Designing a minibinder against a bacterial DUF4399 domain-containing protein

A loop tyrosine stands out in this site on the target, a bacterial DUF4399 domain-containing protein. The site also includes a strand arginine and a largely nonpolar helix.

Target: MYKFIAVAALVASAAWGTADFAMAAGTPAPSGAYAYIGYPNDGQVVPANKPFRVWFGLRFMGVAPKGVKYPNTGHHHLLIDTDLPPADQEIPSDRNHLHFGAGETETMIQLPPGKHTLQLLMGDYMHVPHQPPVYSKKITVIAR

Starting binder, 93 residues: MREMKLKIKNKTFILKEKEDGWKLIYSKNGKPEFIIEQTDFPDEGYETRYKPIKKVDPKDVQLAFRFFEEMVKFFRENPEVEELEVEAEKEEE

Predicted starting complex, target first:
């Protein structure tokens, strides 16, 4: 019987239903949430045609893989040489919009020589930006 | 340092306190599958990292985030408790 001490509280929380937003709007983002690129830095020179690391940061939110519907969570998308997509639609998945649906917080990418832009955007459990969108500043890297 | 272990059938959720936040380790069938780690920054919010070890069922991750939040809340509301172990035969319903 000793095991009953905290069981009710934890079981109740596990049984807590989601009070979903039956509203027309998308998944809300918490106030002050933003993503950031921890590496590379804006203006940094990276090797051309060789892999280099990109680190994904996030504040006031949690990273979760795709399909996880939980308040204040999402997963990173890395935008390469493109602008933020429409906030009310699924984020594209192609070579300019890399999807990190397993909850990755870093990756290795390879860029051809030249100037490139990198920007992070959070997608919700359905790959749609939160409302308001949670994203990073766009940075420029120089591949050579 | 404070620690809570919750075991439900073949799933184990271990919350451990760190110097500057909290870490939850999820294991299934005795093998770690992912970690949720929160680092708190005074007056600057927090940084949450999801560290997958292997491919996992999204329902398990959803449950782990829910337990993480409730376990941290429990320790905040019960500061005298240092260690807790709970075993349950509960279902997701």
């Amino acid at each position: 019987m000793y095991k009953f001490i905290a069981v009710a509280a934890l079981v109740a929380s596990a049984a807590w239903g989601t009070a979903d937003f039956a509203m027309a709007a998308g998944t809300p983002a918490p106030s002050g949430a933003y993503a950031y690129i921890g590496y590379p830095n804006d203006g940094q020179v990276v090797p051309a045609n060789k892999p280099f690391r990109v680190w994904f940061g996030l504040r006031f939110m949690g990273v979760a893989p795709k399909g996880v519907k939980y308040p204040n969570t999402g997963h990173h998308h890395l935008l390469i040489d493109t602008d933020l997509p429409p906030a009310d639609q699924e984020i594209p998945s192609d070579r300019n919009h890399l999807h990190f649906g397993a909850g990755e917080t870093e990756t290795m990418i390879q860029l051809p020589p030249g100037k490139h832009t990198l920007q992070l955007l959070m997608g919700d459990y359905m790959h749609v930006p939160h409302q308001p969108p949670v994203y990073s500043k766009k940075i420029t890297v120089i591949a050579r | 340092m404070r620690e809570m272990k919750l075991k439900i059938k073949n799933k184990t959720f271990i919350l451990k306190e760190k110097e500057d936040g909290w870490k939850l380790i999820y294991s299934k069938n005795g093998k770690p599958e992912f970690i949720i780690e929160q680092t708190d920054f005074p007056d600057e919010g927090y940084e949450t990292r999801y560290k997958p070890i292997k491919k996992v069922d999204p329902k398990d991750v959803q449950l782990a985030f829910r337990f993480f939040e409730e376990m941290v809340k429990f320790f905040r509301e019960n500061p005298e408790v240092e260690e807790l172990e709970v075993e349950a035969e509960k279902e997701e319903e």

All structures and binding changes here are computed rather than measured.

Initially, the binder's fifth strand follows target Arg59 through Pro65, while its helix meets target Tyr70 and the target helix around Leu10 and Ala14. Each trial mutates the incumbent, the best binder so far, and is compared with it. Residues are the binder's unless marked as the target's.

Problem 1. What would you expect from asparagine in place of Leu6, phenylalanine in place of Gly45 and glutamate in place of Tyr50?

Solution. Much weaker predicted binding, with no reliable placement on the target. Leu6 and Tyr50 normally touch target Leu10 and Pro65, respectively, and polar replacements may suit those nonpolar partners poorly.

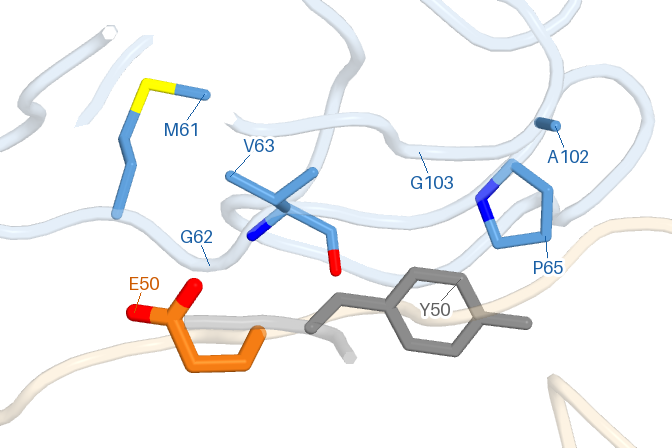
Glutamate (orange) in place of Tyr50 (gray), overlaid on the earlier pose, with target Met61, Val63 and Pro65 in blue. Dashes in these pictures mark polar contacts in a single prediction; some don't hold up in repeat predictions, and the text doesn't count them.

Problem 2. Does affinity improve with isoleucine in place of Phe41, tyrosine in place of Arg49 and isoleucine in place of Phe65?

Solution. No, predicted affinity drops, and the pose is uncertain. In the incumbent, Phe41 rests against target Arg59, Arg49 hydrogen-bonds to target Thr105, and Phe65 meets target Ala64, Tyr70 and Thr73. Disturbing any of these could be responsible.

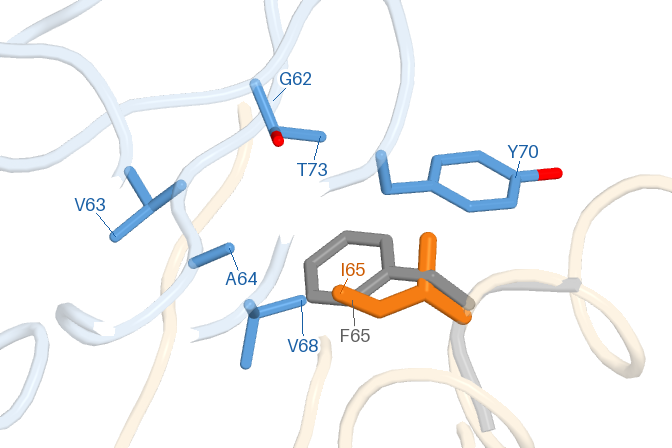
Isoleucine in place of Phe65, with target Ala64, Tyr70 and Thr73.

Problem 3. Is binding favoured by phenylalanine in place of Glu44, methionine in place of Tyr46 and isoleucine in place of Tyr50?

Solution. It is strongly disfavoured in the model, which finds no convincing complex. The fifth strand gives up two rings, a plausible cost: Tyr46 covers target Phe60 and Met61 and hydrogen-bonds to the former's backbone, while Tyr50 covers target Pro65.

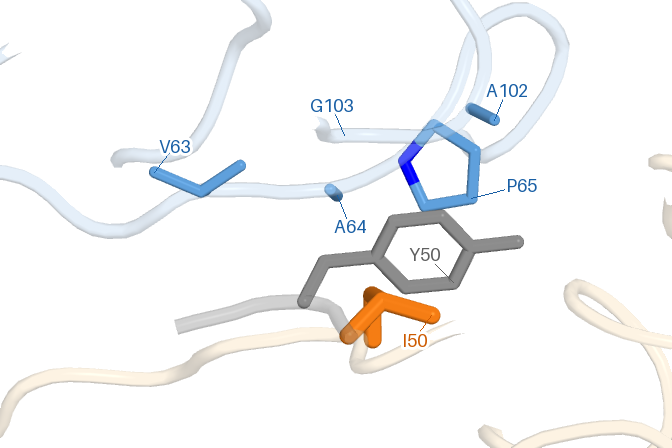
Isoleucine in place of Tyr50, with target Val63, Ala64 and Pro65.

Problem 4. What is the expected effect of serine in place of Glu47, arginine in place of Glu70 and glutamine in place of Lys90?

Solution. Binding is expected to diminish, and placement is unclear. Losing the salt bridge from Glu47 to target Arg59 is a likely cause, although Glu70 also touches target Ser13. Lys90 has no lasting contact.

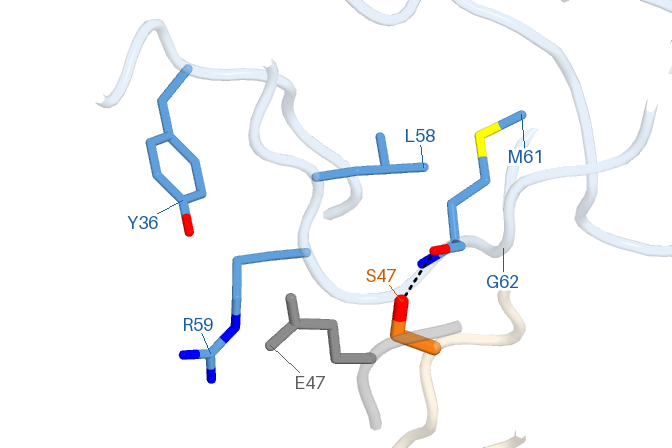
Serine in place of Glu47, with target Tyr36, Leu58 and Arg59.

Problem 5. Aspartate in place of Glu44 and leucine in place of Tyr50: good or bad for binding?

Solution. Bad; predicted binding drops, without a dependable pose. Glu44 only grazes target Arg59 and Phe60, so suspicion falls on leucine, which may fit target Pro65 less well than a flat ring does.

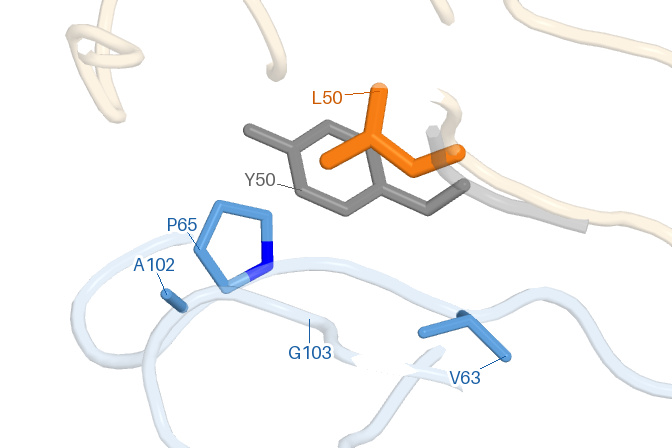
Leucine in place of Tyr50, with target Val63 and Pro65.

Problem 6. What would you expect tyrosine in place of Phe65 to do to binding?

Solution. It is predicted to strengthen it greatly, and this design becomes the incumbent. The ring still lies against target Tyr70 and Thr73, and the residue now hydrogen-bonds to the backbone of target Val63. The added hydroxyl probably satisfies a polar backbone group while preserving aromatic packing. Elsewhere, Pro58 gains contact with target Val68, and Glu70 leaves target Ser13.

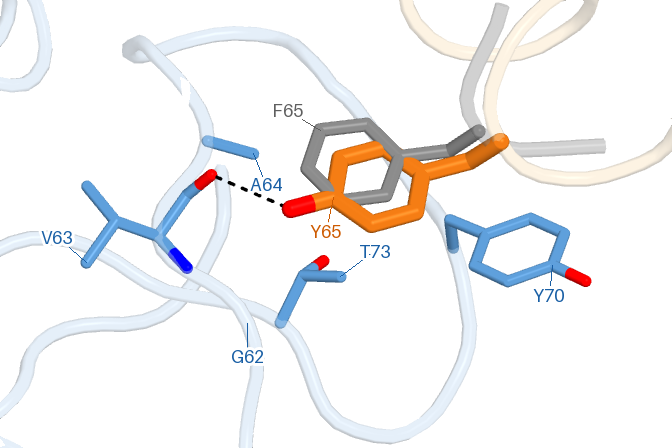
Tyrosine in place of Phe65, with target Val63, Tyr70 and Thr73.

Problem 7. Does affinity improve with asparagine in place of both Glu47 and Tyr65, and glutamine in place of Arg66?

Solution. No, predicted affinity drops sharply, and no trustworthy pose emerges. Asparagine supplies neither the charge that Glu47 offers target Arg59 nor the ring that Tyr65 sets against target Tyr70. Arg66 also touches that tyrosine, and the three effects cannot be separated.

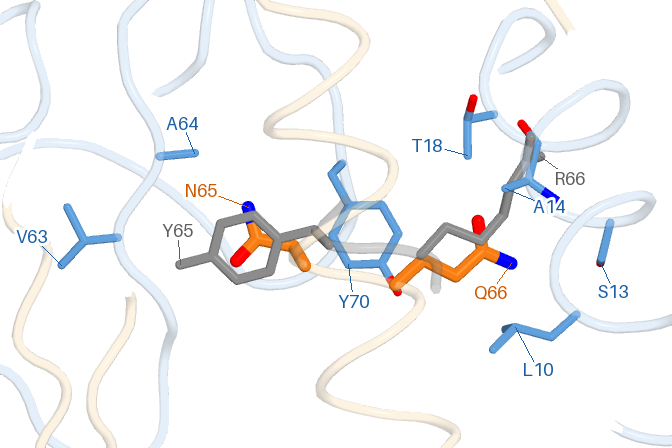
Glutamine in place of Arg66 and asparagine in place of Tyr65, with target Ala14, Val63 and Tyr70.

Problem 8. Is binding favoured by methionine in place of both Phe41 and Glu47, and glutamate in place of Phe67?

Solution. Modelled binding is heavily disfavoured, with the placement unresolved. Two partners of target Arg59 change at once, and a charge replaces the ring beside target Leu10 and Ala14, where burying it would probably be costly.

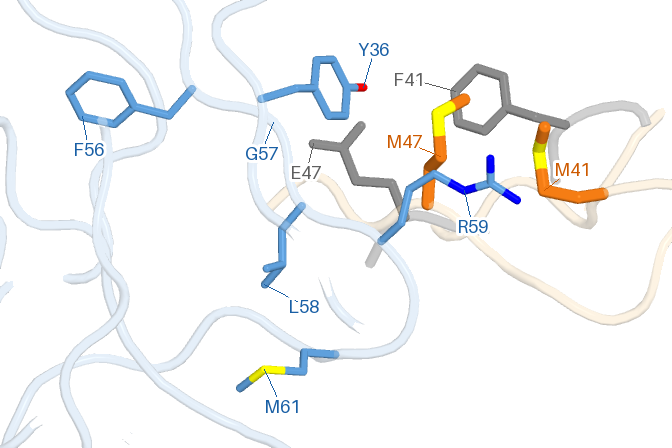
Methionine in place of Glu47 and Phe41, with target Phe56, Leu58 and Arg59.

Problem 9. What is the expected effect of serine in place of Phe41, alanine in place of Glu47 and arginine in place of Glu77?

Solution. Binding is expected to diminish greatly, and the geometry is in doubt. Glu77 has no regular target partner, so removing both the ring and the charge around target Arg59 is the likelier explanation.

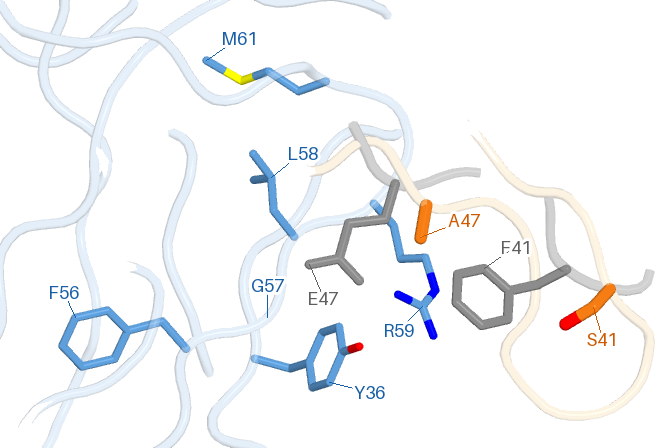
Alanine in place of Glu47 and serine in place of Phe41, with target Leu58 and Arg59.

Problem 10. Alanine in place of Arg66: good or bad for binding?

Solution. Neither; predicted binding holds steady, and the incumbent stays. Alanine keeps the contact with target Tyr70 and adds target Ala14, while Tyr65 settles against target Gly62 and Val63. The long, charged side chain appears dispensable.

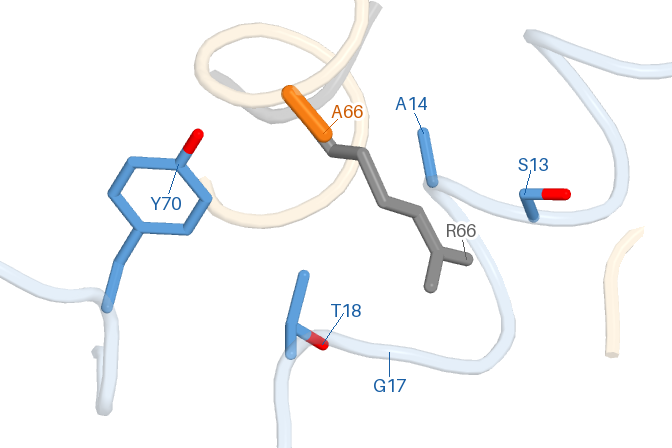
Alanine in place of Arg66, with target Ala14 and Tyr70.

Problem 11. What would you expect from glutamine in place of Tyr65, tyrosine in place of Glu77 and phenylalanine in place of Val86?

Solution. Far weaker predicted binding, with no settled arrangement. Glutamine can hydrogen-bond but lacks the ring that meets target Tyr70 and Thr73. Phenylalanine might also crowd target Val7, the partner of Val86, whereas Glu77 has no stable contact to lose.

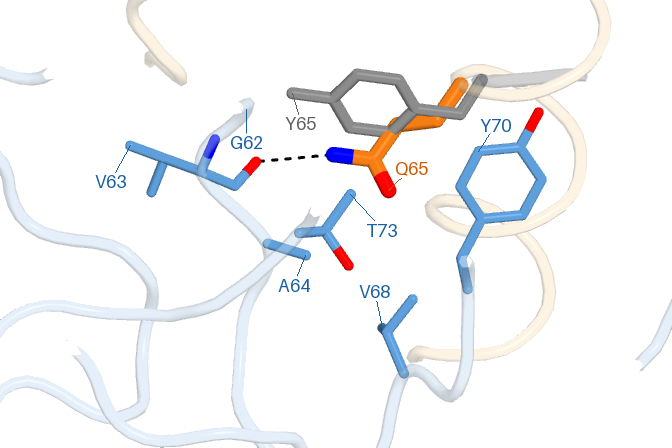
Glutamine in place of Tyr65, with target Val63, Tyr70 and Thr73.

Problem 12. Does leucine in place of Val61 improve affinity?

Solution. No, predicted affinity falls steeply. This helix position still touches target Pro65 and Val68, but the binder shifts. Tyr46 loses a hydrogen bond to the backbone of target Phe60, and Pro58 and Gln62 lose their packing against target Gly67 and Lys69. The longer side chain seems to lever apart a snug fit.

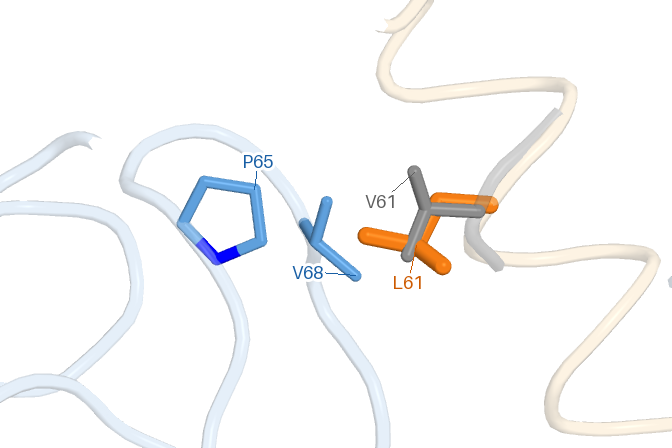
Leucine in place of Val61, with target Pro65 and Val68.

Problem 13. Is binding favoured by isoleucine in place of both Gly45 and Tyr65, and valine in place of Leu63?

Solution. It is predicted to be strongly disfavoured. Ile45 gains packing against target Arg59 and Phe60, but position 63 lets go of target Ala14, and position 65 keeps only target Tyr70, losing its hydrogen bond. The binder shifts, separating Phe41 from target Arg59 and breaking the backbone bond between Thr48 and target Met61. These losses apparently outweigh the gain.

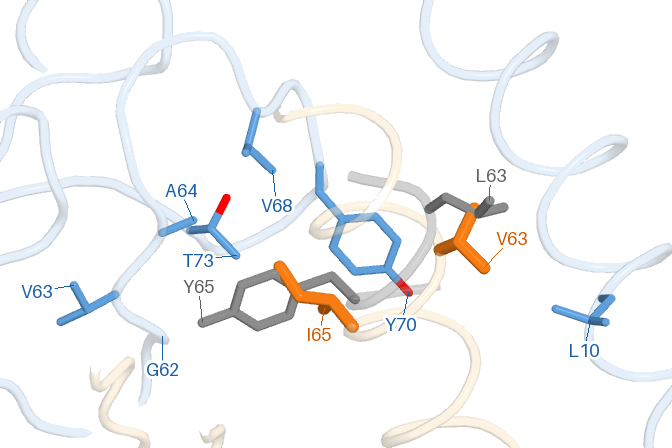
Isoleucine in place of Tyr65 and valine in place of Leu63, with target Leu10, Val63 and Tyr70.

Problem 14. What is the expected effect of aspartate in place of Glu69 and threonine in place of Lys90?

Solution. Binding is expected to be enhanced, and both mutations enter the incumbent. Asp69 touches and hydrogen-bonds to target Tyr70 just as glutamate does, loop position 90 remains without a firm contact, and Tyr65 gains target Gly62. The shorter acid may hold its bond with less flexibility, but the contacts do not establish which mutation helps.

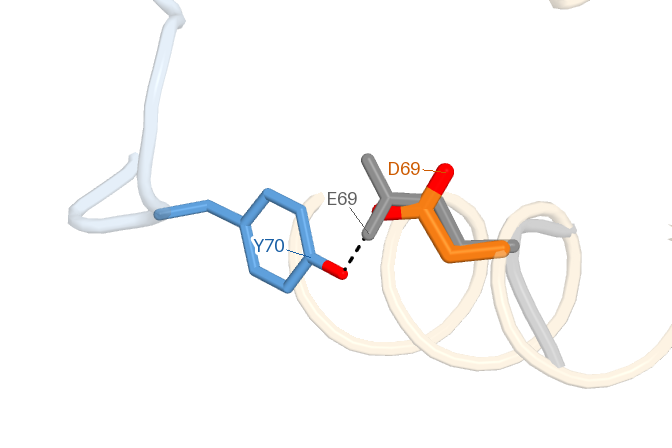
Aspartate in place of Glu69, with target Tyr70.

Problem 15. Lysine in place of Glu3: good or bad for binding?

Solution. Neither; computed binding is about the same, and the mutation is dropped. This first-strand position engages the target with neither charge, which may explain the tolerance despite contact changes elsewhere.

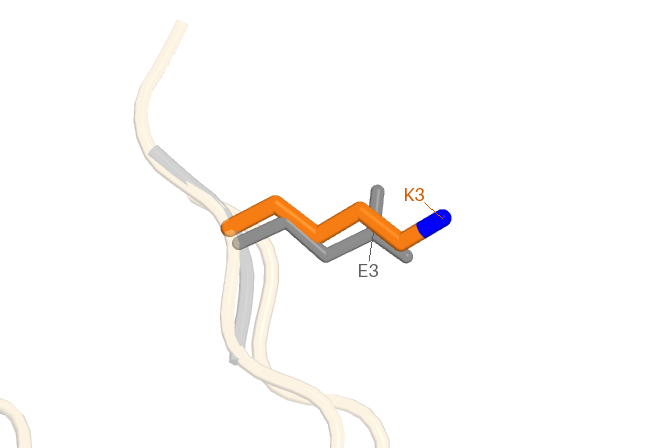
Lysine in place of Glu3, with no target residue near enough to draw.

Problem 16. What would you expect serine in place of Arg66 to do to binding?

Solution. Essentially nothing, by prediction, so the incumbent stays. In this incumbent, Arg66 hydrogen-bonds to the backbone of target Ser13 and Gly17 and touches target Tyr70. Serine meets only target Ala14, suggesting that those bonds bring little net benefit.

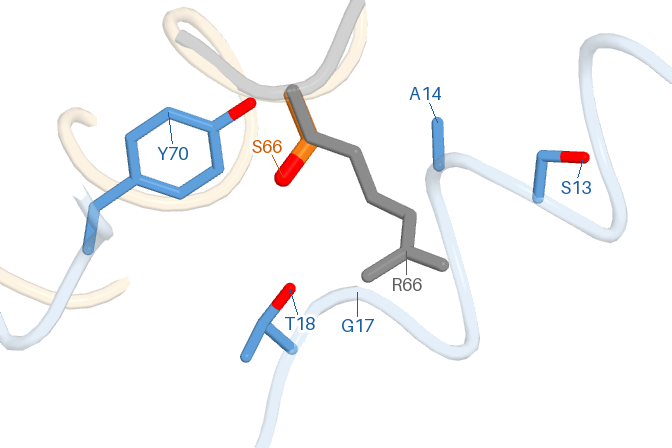
Serine in place of Arg66, with target Ser13, Ala14, Gly17 and Tyr70.

Problem 17. Does tryptophan in place of Glu92 improve affinity?

Solution. No, predicted affinity is steady, and the mutation is not kept. This previously unengaged loop position now reaches target Leu10 and Val11, but Gln62 loses its hold on target Lys69, and Phe74 leaves target Ala6. Gains and losses may cancel.

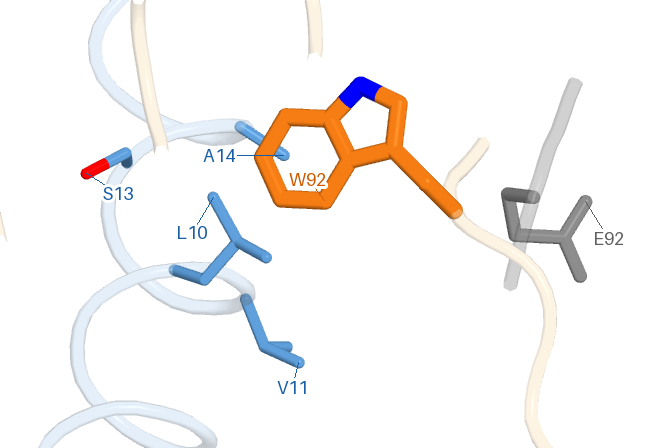
Tryptophan in place of Glu92, with the old binder overlaid on the new pose beside target Leu10 and Val11.

Problem 18. Is binding favoured by alanine in place of Arg66 and leucine in place of Ala88?

Solution. It is neither favoured nor disfavoured in the model, and the incumbent stays. Ala66 trades the arginine's contacts for target Ala14. Leu88 merely brushes target Val11, which alanine sits against, so the extra bulk appears to buy nothing.

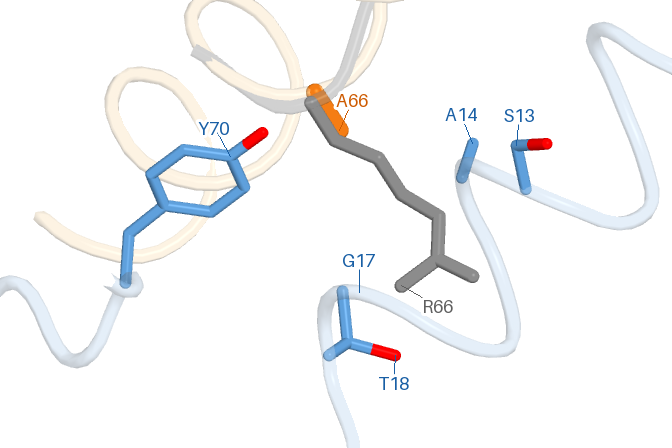
Alanine in place of Arg66, with target Ser13, Ala14 and Gly17.

Problem 19. What is the expected effect of glutamine in place of Arg49, alanine in place of Arg66 and tyrosine in place of Phe67?

Solution. Binding is expected to be enhanced, and all three are kept. Gln49 rests against target Thr105 instead of hydrogen-bonding to it. Ala66 gives up the bonds to the target helix and fits against target Ala14 and Tyr70, while the ring at 67 moves from target Leu10 to target Ala14. Alanine alone is neutral in an earlier incumbent, which points to the other mutations or the combination, but the contacts offer no clear explanation.

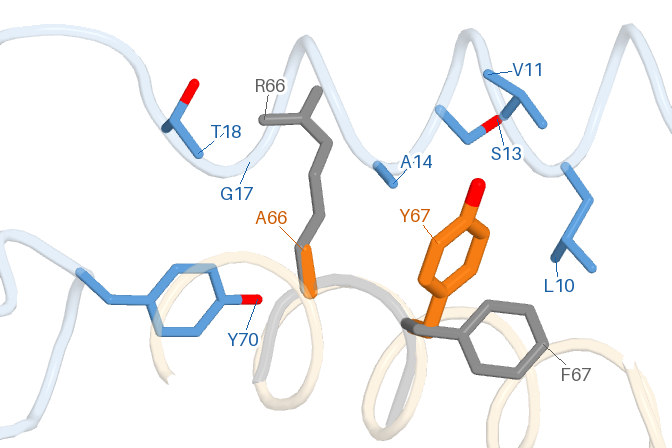
Alanine in place of Arg66 and tyrosine in place of Phe67, with target Leu10, Ala14 and Tyr70.

The design from trial 19 is the best overall, with far stronger predicted binding than the start and a confidently modelled interface. It carries Gln49, Tyr65, Ala66, Tyr67, Asp69 and Thr90.

Final binder: MREMKLKIKNKTFILKEKEDGWKLIYSKNGKPEFIIEQTDFPDEGYETQYKPIKKVDPKDVQLAYAYFDEMVKFFRENPEVEELEVEAETEEE

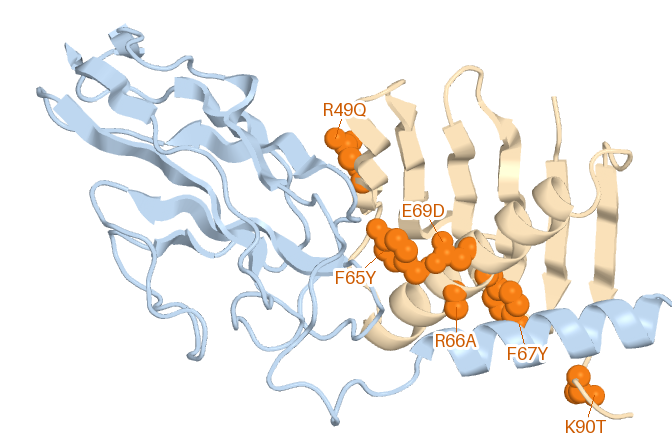
The final complex, with the target pale blue, the binder pale orange and side chains that differ from the start as orange spheres.

On the binder's helix, the predictions most clearly favour tyrosine at 65, with its ring against target Tyr70 and Thr73 and its hydroxyl reaching the backbone of target Val63. They prefer compact valine to leucine at 61, beside target Pro65 and Val68. A short acid at 69, bonded to target Tyr70, and tyrosine at 67 are supported only alongside other mutations, while position 66 accepts arginine, alanine or serine.

On the binder's strands, the predictions favour keeping aromatic Phe41 and acidic Glu47 around target Arg59, tyrosines at 46 and 50 against target Phe60 and Pro65, and the backbone pairing of Tyr46 and Thr48 with the target loop. The evidence for these side chains comes from combined mutations. The changes to avoid are stripping target Arg59 of its partners, replacing the rings at 50 or 65 with nonaromatic side chains, and adding bulk at 61.